The target is ribosome-associated protein Y from Gallaecimonas.

Target sequence: MRIDITSRTQPVTAALEAQIHKQLGKLERFDVPFINPKLIIDRDGMAVVMEATIGLPNGDLVAKARDMDGYAALGALTQKLQRQLKTYLHKPNAHRSARTTRAQALIPASDAA

Starting nanobody, numbered sequentially along the chain like the target: QVQLQESGGGLEQPGGSLRLSCATSGVYGFTNTRGWYRQAPGKQRELVATFSSDGSKNYADFVEGRFTISRDNAKNTVYLQMNGLRPEDTAVYYCHADIHLIDETEPQDYWGQGTQVTVSS

Structure prediction before any mutation:
């Protein structure tokens, strides 16, 4: 999943970026197309604050988490996004469309002609 | 101010067990790795075990399955369960953390003061 990461505090190190992709990558298991995923890292006093916005077909995921440790905030954020994604998938149109779209996307027509 | 506080060291018999604890305070940022190192008199400090932010664990070969690193995130504490202790495990054990504080441009290494582990016949 390509994620637009903005930090308003410290630079985004390779270690932080790898962890962000590992944690938010867990959302890909639900086989839903993600549109313009964004993550903002900020601070509120001594706490690390993370906010994610991920577009979906007919919806979006928006979550915010805070913790004194940034990796704990990232974990909590991921859990909140997973809960919202599960709720989205229980909607009749989203649930059926996501399963059908994935099956069709696994055998795309070739455009290379 | 980041502080690492070790506890749980002491005197033990060969084959015995100890559990070391390391409580961390003053962190507001990203803790990349926590771990344990040890230093015996006249020797260089050496890695014993690490626990990375991704949940992975790493052990030095001399551990030979006798030690287990674990964590309690609610208490900001990392543990080293030491079983099957041997006289060669005698050393000062140091807690270590690699932390990138939110207002710093680079990660830094932080060390505790050490706790003595002595294994004698």
């Amino acid at each position: 999943m390509r994620i637009d990461i903005t930090s308003r505090t410290q630079p985004v190190t390779a270690a932080l970026e790898a962890q962000i992709h590992k944690q938010l990558g867990k959302l890909e298991r639900f086989d839903v197309p993600f549109i313009n995923p964004k993550l903002i890292i900020d601070r509120d006093g001594m706490a690390v604050v993370m906010e994610a916005t991920i577009g979906l077909p007919n919806g979006d995921l928006v979550a915010k988490a805070r913790d004194m440790d940034g990796y704990a905030a990232l974990g909590a954020l991921t859990q909140k996004l997973q809960r919202q994604l599960k709720t989205y998938l229980h909607k009749p149109n989203a649930h059926r469309s996501a399963r059908t779209t994935r099956a069709q996307a696994l055998i795309p027509a070739s455009d290379a002609a | 101010q980041v502080q690492l506080q070790e506890s749980g060291g002491g005197l033990e018999q060969p084959g015995g067990s100890l559990r070391l604890s390391c409580a961390t305070s003053g962190v507001y940022g990203f803790t990349n790795t926590r771990g344990w190192y040890r230093q015996a008199p006249g020797k260089q400090r050496e890695l014993v075990a690490t626990f990375s932010s991704d949940g992975s664990k790493n052990y030095a070969d001399f551990v030979e399955g006798r030690f287990t690193i674990s964590r309690d995130n609610a208490k900001n504490t990392v543990y080293l369960q030491m079983n099957g202790l041997r006289p060669e495990d005698t050393a000062v054990y140091y807690c270590h953390a690699d932390i990138h504080l939110i207002d710093e441009t680079e990660p830094q290494d932080y060390w505790g003061q050490g706790t003595q582990v002595t294994v004698s016949s």

All structures and binding effects here come from computation, and none has been measured.

Trial 1. In the nanobody, S53 of CDR2 rests against the target's helix residue Y71, while T105 of CDR3 grazes the target's P11. What do the substitutions S53H and T105E do?

Prediction: The pair binds more tightly and becomes the working design. H53 keeps Y71 and also reaches the target's Q19, while E105 still only grazes P11. The nanobody's D54 loses a backbone hydrogen bond to the target's K22. The larger ring at 53 may cover more surface, though neither substitution is tested alone.

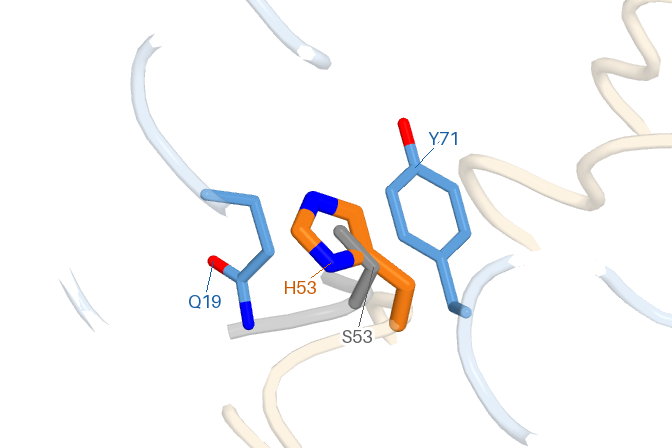
S53H beside Q19 and Y71, with the old side chain gray, the new one orange and target residues blue. Here and below, any dashes link polar atoms that lie close in one sampled model; the text counts only contacts that most of the models share.

Trial 2. H53 lies against the target's Q19 and Y71. In CDR3, I102 touches the target's T9, R43 and V48 and forms a backbone hydrogen bond with Q10. How does H53S with I102F fare?

Prediction: Binding is about the same, so the working design stays. S53 gives up Q19, and F102 packs against the target's hydrophobic L16, I41 and V48. Other contacts drop away, including the hydrogen bond from the nanobody's H100 to Q10. Gains and losses may cancel.

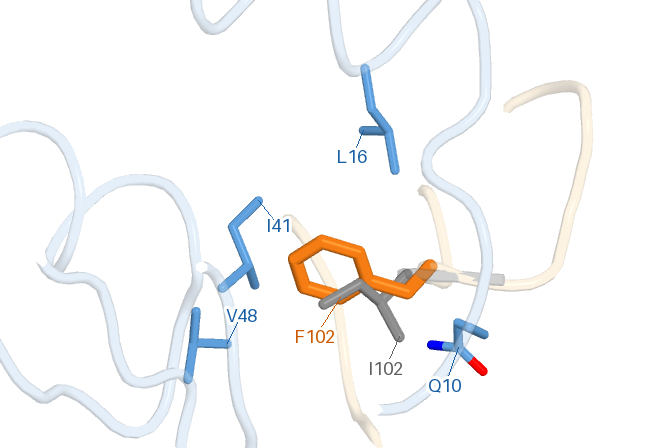
I102F with target Q10, L16, I41 and V48, the old binder overlaid on the new pose.

Trial 3. With H53 on the target's Q19 and Y71, and E105 just brushing its P11, what follows from H53Q and E105W?

Prediction: This variant binds more weakly and is dropped. Q53 keeps both neighbours and adds a hydrogen bond to Q19, and W105 packs against P11. These added contacts do not explain the decline.

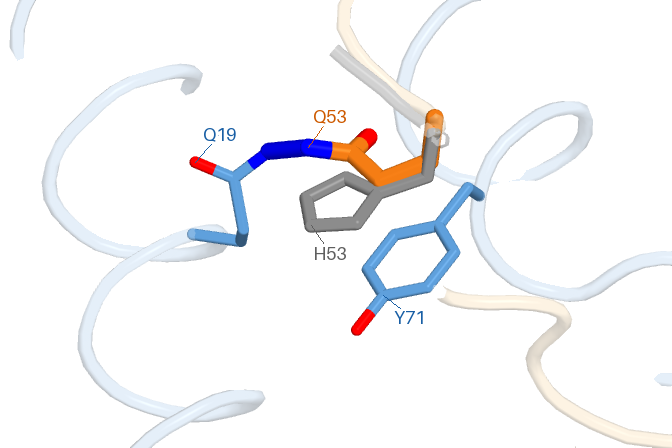
H53Q beside target Q19 and Y71.

Trial 4. Y28 in CDR1 leans on the target's loop residue M46, and D103 in CDR3 forms a salt bridge with the target's R43. What is the effect of Y28F and D103E?

Prediction: Binding hardly changes, and neither substitution is kept. The pose shifts, placing F28 along the target's R43, M46, A47 and V48, while E103 loses the salt bridge and merely grazes Q10. Broader packing may offset the lost charge pair.

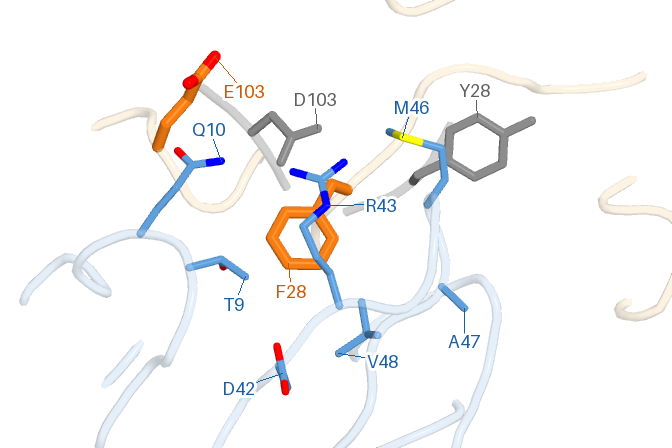
Y28F and D103E near target Q10, R43, M46, A47 and V48.

Trial 5. In CDR1, Y28 touches the target's M46, and N32 hydrogen-bonds to the target's Y71. What happens with Y28K and N32V?

Prediction: The design binds far more weakly and is discarded, with no reliable pose to inspect. Lysine replaces an aromatic surface with a charge, and valine cannot make a side-chain hydrogen bond. Either could be responsible.

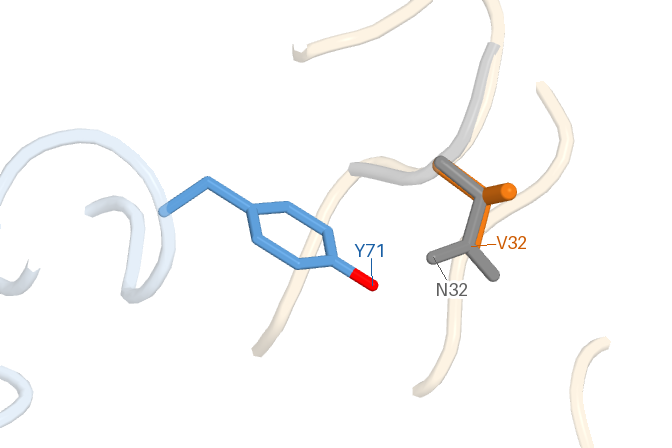
N32V beside target Y71, the variant overlaid on the earlier design's pose.

Trial 6. H100 in CDR3 packs against the target's loop residue Q10 and hydrogen-bonds to it, while E105 skims the target's P11. How do H100N and E105I affect binding?

Prediction: Binding is weaker, and the working design stands. N100 only brushes the target's Q10 and T13, and I105 makes no lasting contact. Asparagine may be too short to hold Q10 and offers little packing in exchange, but its effect is not separated from that of E105I.

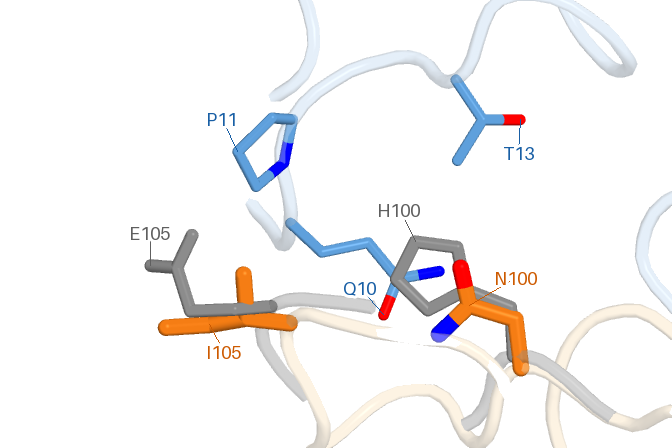
H100N and E105I near target Q10, P11 and T13.

Trial 7. F30 in CDR1 nestles among the target's Q10, L16, V48, M50, G70 and Y71, and H53 meets Q19 and Y71. What comes of F30H with H53S?

Prediction: The pair binds much more weakly, yields no trustworthy pose and is set aside. H53S was tolerated alongside I102F in trial 2, so suspicion falls on the polar histidine at 30, in largely hydrophobic surroundings. This remains an inference.

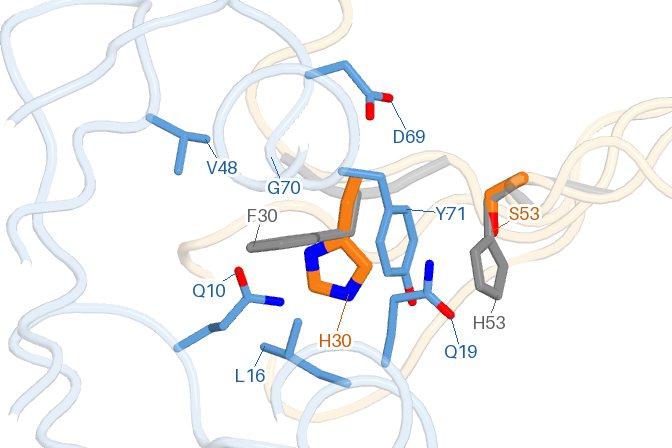
F30H and H53S with target L16, Q19, V48 and Y71, the variant overlaid on the earlier design's pose.

Trial 8. H100 has both packing and a hydrogen bond with the target's Q10. What does H100L do by itself?

Prediction: The nanobody binds far more tightly, and H100L joins the working design. L100 settles against the target's helix residue A15 and the pose shifts. The nanobody's Y28 gains packing with the target's R43 and A47 and a hydrogen bond to the backbone of D42. Meanwhile, its F30 leaves Q10 and V48, and its G29 loses a backbone bond to M68. Leucine suits alanine's nonpolar surface, but much of the gain may come from reseating CDR1.

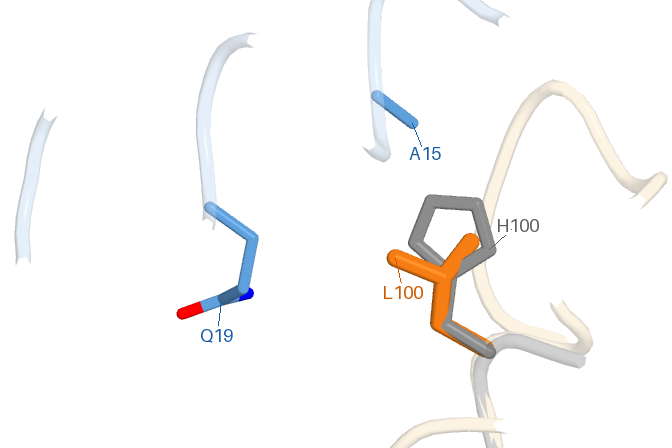
H100L with target A15 and Q19, the old binder overlaid on the new pose.

Trial 9. Y28 now bonds to the target's D42 backbone and lies along R43, M46, A47 and V48. T31, also in CDR1, hydrogen-bonds to the target's loop residue D69 through its backbone and side chain. What do Y28F and T31I do together?

Prediction: They bind far more weakly and are not retained. F28 keeps its packing but loses D42, and I31 keeps only the backbone bond to D69. Each substitution removes a hydroxyl, so the lost hydrogen bonds are a likely cause.

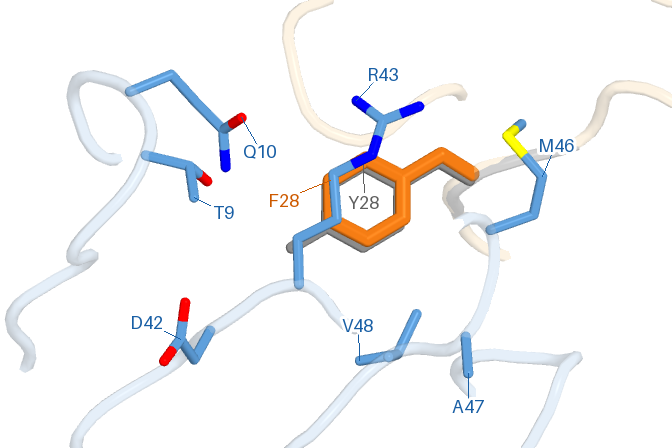
Y28F near target D42, R43, M46, A47 and V48.

Trial 10. Y28 contacts the target's D42, R43 and M46 to V48, while F30 sits against its L16, G70 and Y71. How does the nanobody respond to Y28E and F30L?

Prediction: Binding is much weaker, so both aromatic residues stay. The variant adopts a different pose, with E28 at the target's A63, K64 and K80, and L30 at L56, Q84 and Y88. Even a salt bridge to K80 does not compensate, which suggests that one or both rings help anchor the nanobody at its usual site.

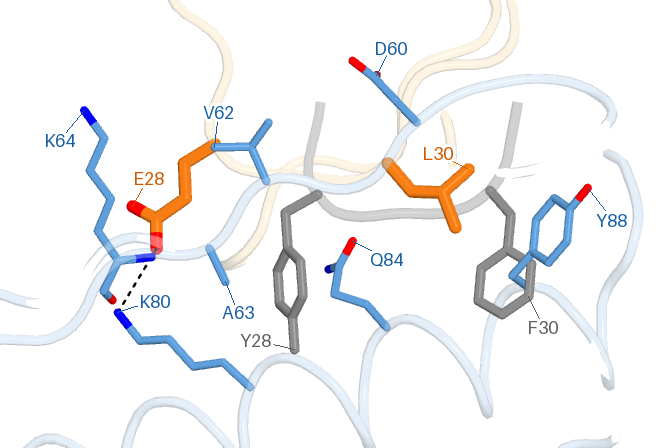
Y28E and F30L with target A63, K64, K80, Q84 and Y88, the old binder overlaid on the new pose.

Trial 11. I102 in the working design packs against the target's Q10 and L16. What is the result of I102R?

Prediction: The variant binds far more weakly, has no dependable pose and is abandoned. A charged side chain probably fits poorly against L16, and the target's nearby R43 may repel it.

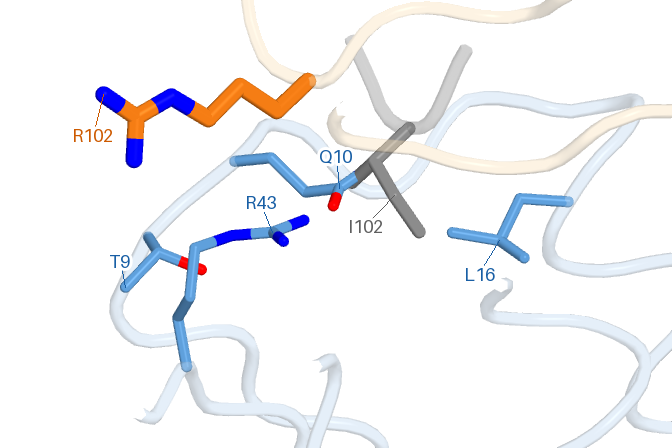
I102R near target T9, Q10, L16 and R43.

Trial 12. T31 holds the target's D69 through both backbone and side chain. What does T31I do alone?

Prediction: It binds more weakly, and threonine stays. I31 preserves the backbone bond but has no hydroxyl to offer the aspartate, the likely reason for the loss. The steeper drop in trial 9 suggests that Y28F carried a cost of its own there.

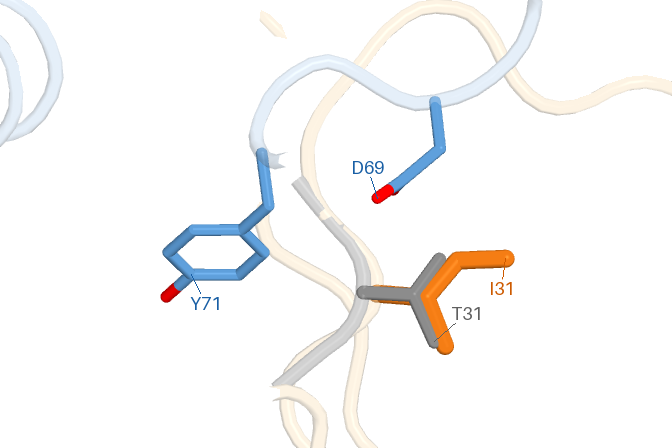
T31I beside target D69 and Y71.

Trial 13. Y28 bonds to the target's D42 and packs beside R43, while L100 rests on the target's A15. What follows from Y28K and L100Q?

Prediction: Binding is far weaker, no credible pose emerges, and the pair is dropped. Lysine would put a positive charge near R43, and glutamine a polar group against A15. Y28K also featured in the large loss of trial 5, but neither trial isolates it.

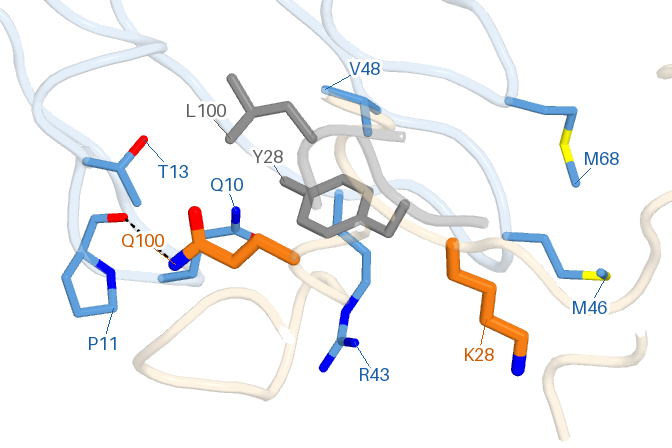
Y28K and L100Q near target Q10, T13, R43, M46 and V48.

Trial 14. T31 hydrogen-bonds to the target's D69, and H53 now packs only against the target's Y71. How does T31I fare when combined with H53S?

Prediction: This design binds much more weakly and is not kept. I31 packs against D69 but again lacks the side-chain bond, and S53 still touches Y71. The nanobody's E104 loses a backbone hydrogen bond to the target's T13. The decline exceeds that from T31I alone, suggesting that histidine contributes something serine cannot.

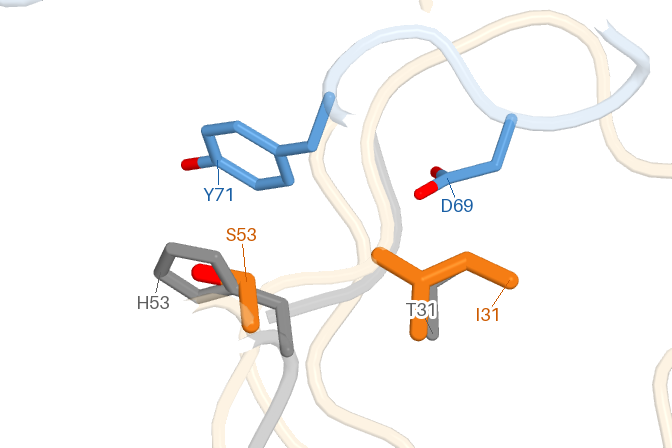
T31I and H53S beside target D69 and Y71.

Trial 15. V27 in CDR1 makes only glancing contact with the target's loop residues M46 and M68. What is the effect of V27W?

Prediction: The nanobody binds far more weakly, and the working design is unchanged. W27 packs against the target's D69 and hydrogen-bonds to it, while the nanobody's N32 stops packing against the target's Y71. That small exchange does not readily explain so large a drop.

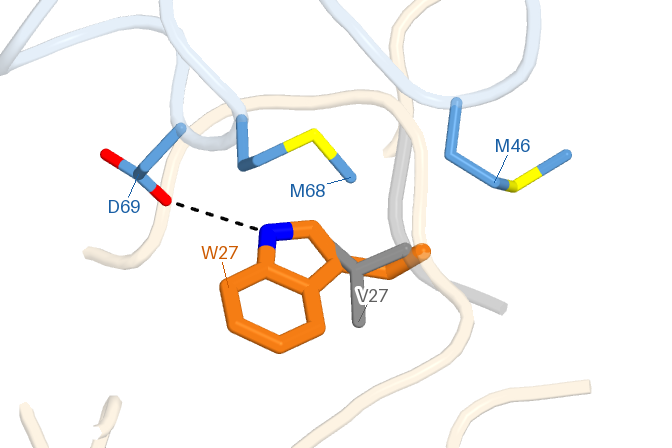
V27W near target M46, M68 and D69.

Trial 16. Y28 bonds to the target's D42 backbone and packs along R43 and M46 to V48, and H53 lies on the target's Y71. What happens with Y28F and H53S?

Prediction: The pair binds more weakly and is set aside. Both positions keep their packing partners, but the bond to D42 disappears. Y28F was tolerated alongside D103E in trial 4, when the working design lacked that bond, so the hydroxyl may matter only in the shifted pose. H53S could share the cost.

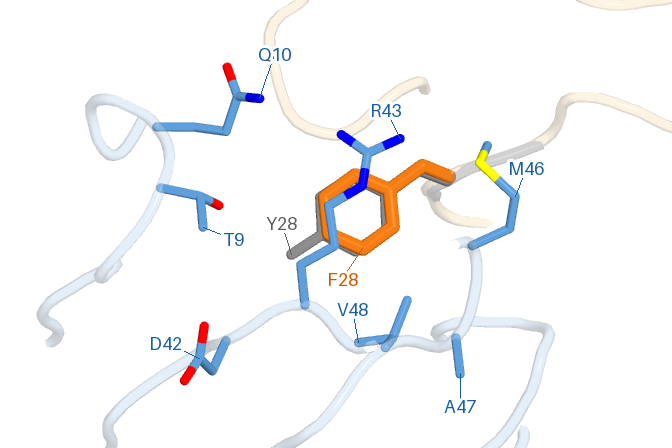
Y28F with target D42, R43, M46, A47 and V48.

Trial 17. I102 touches the target's Q10 and L16. What does I102F do on its own?

Prediction: Binding is essentially unchanged, and the working design keeps isoleucine. F102 packs against the target's L16, I41 and V48 and makes a backbone hydrogen bond to Q10, while the nanobody's Y28 loses contact with the target's A47. This hydrophobic patch appears to accept either side chain.

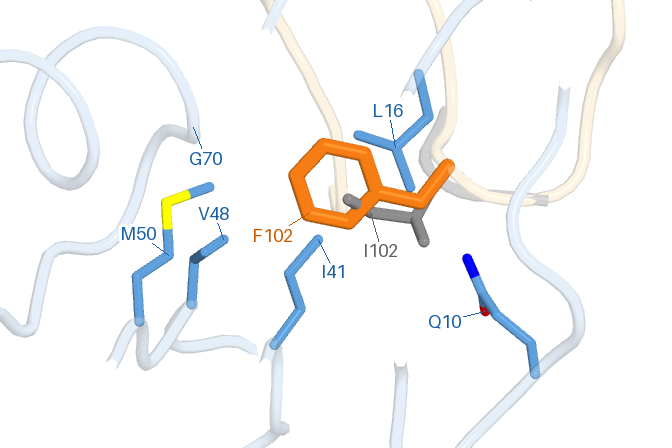
I102F among target Q10, L16, I41 and V48.

Trial 18. I102 sits against the target's Q10 and L16, and E105 now rests on the target's T13. How do I102W and E105I affect binding?

Prediction: Binding is much weaker, and both are discarded. W102 hydrogen-bonds to the target's T9 and packs against Q10, I41 and V48, while I105 just grazes A15. The nanobody's Y28 loses D42 and V48, and its E104 loses the bond to T13. Tryptophan may crowd Y28, although E105I, also present in the weaker variant of trial 6, could contribute.

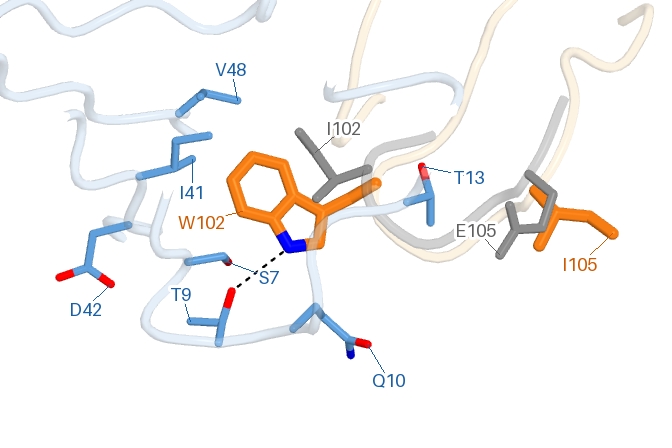
I102W and E105I near target T9, Q10, T13, I41 and V48.

Trial 19. V27 skims the target's M46 and M68, and I102 packs against its Q10 and L16. What do V27W and I102F do together?

Prediction: The pair binds more tightly and becomes the working design. W27 hydrogen-bonds to the target's D69 and packs against both D69 and M68, while F102 lies on L16 and V48. The nanobody's N32 keeps its packing on Y71, though E104 loses its bond to T13. Separately, V27W was strongly unfavorable and I102F neutral, so the benefit depends on the combination. F102 may seat the nanobody so that W27 fits, but the contacts do not establish this.

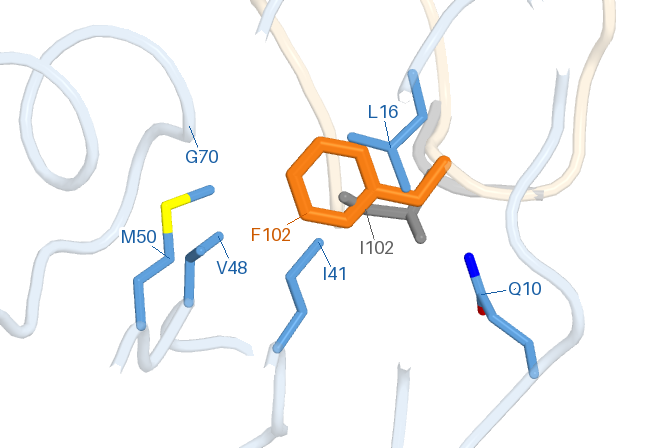
I102F with target Q10, L16, I41 and V48.

This is the best design overall. It carries V27W, S53H, H100L, I102F and T105E, has a confidently modelled interface, and is predicted to bind far more tightly than the starting nanobody.

Final sequence: QVQLQESGGGLEQPGGSLRLSCATSGWYGFTNTRGWYRQAPGKQRELVATFSHDGSKNYADFVEGRFTISRDNAKNTVYLQMNGLRPEDTAVYYCHADILLFDEEEPQDYWGQGTQVTVSS

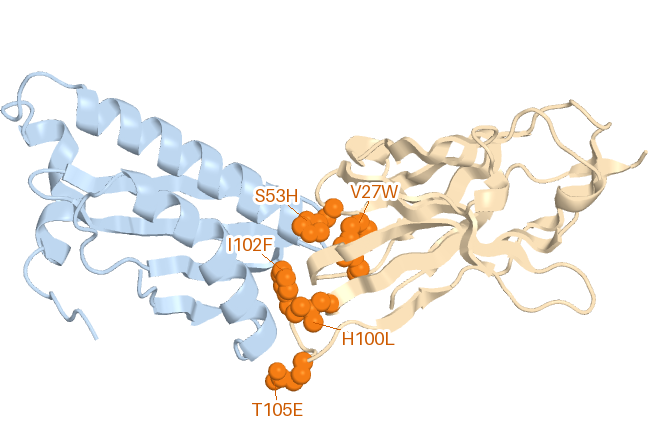
The whole final complex, with the target pale blue, the binder pale orange and side chains that differ from the start as orange spheres.

For this target, the predictions favor a binder whose CDR1 combines aromatic packing with well-placed hydrogen bonds. That means tyrosine at 28, reaching the target's D42 backbone, and phenylalanine at 30, against its L16, Q19, G70, Y71 and L74. Threonine at 31 pairs with the target's D69, while asparagine at 32 and histidine at 53 meet its Y71, though these last two were never changed alone.

In CDR3, the predictions favor leucine at 100 against the target's A15, and isoleucine or phenylalanine at 102 against its L16. Tryptophan at 27 is favored only with F102. Glutamate at 105 is retained, without its own contribution being established.

The predictions argue against arginine at 102 and against removing the hydroxyl at 31. On evidence from paired substitutions, they also discourage a charge at 28, replacing F30, a polar residue in place of L100, and tryptophan at 102.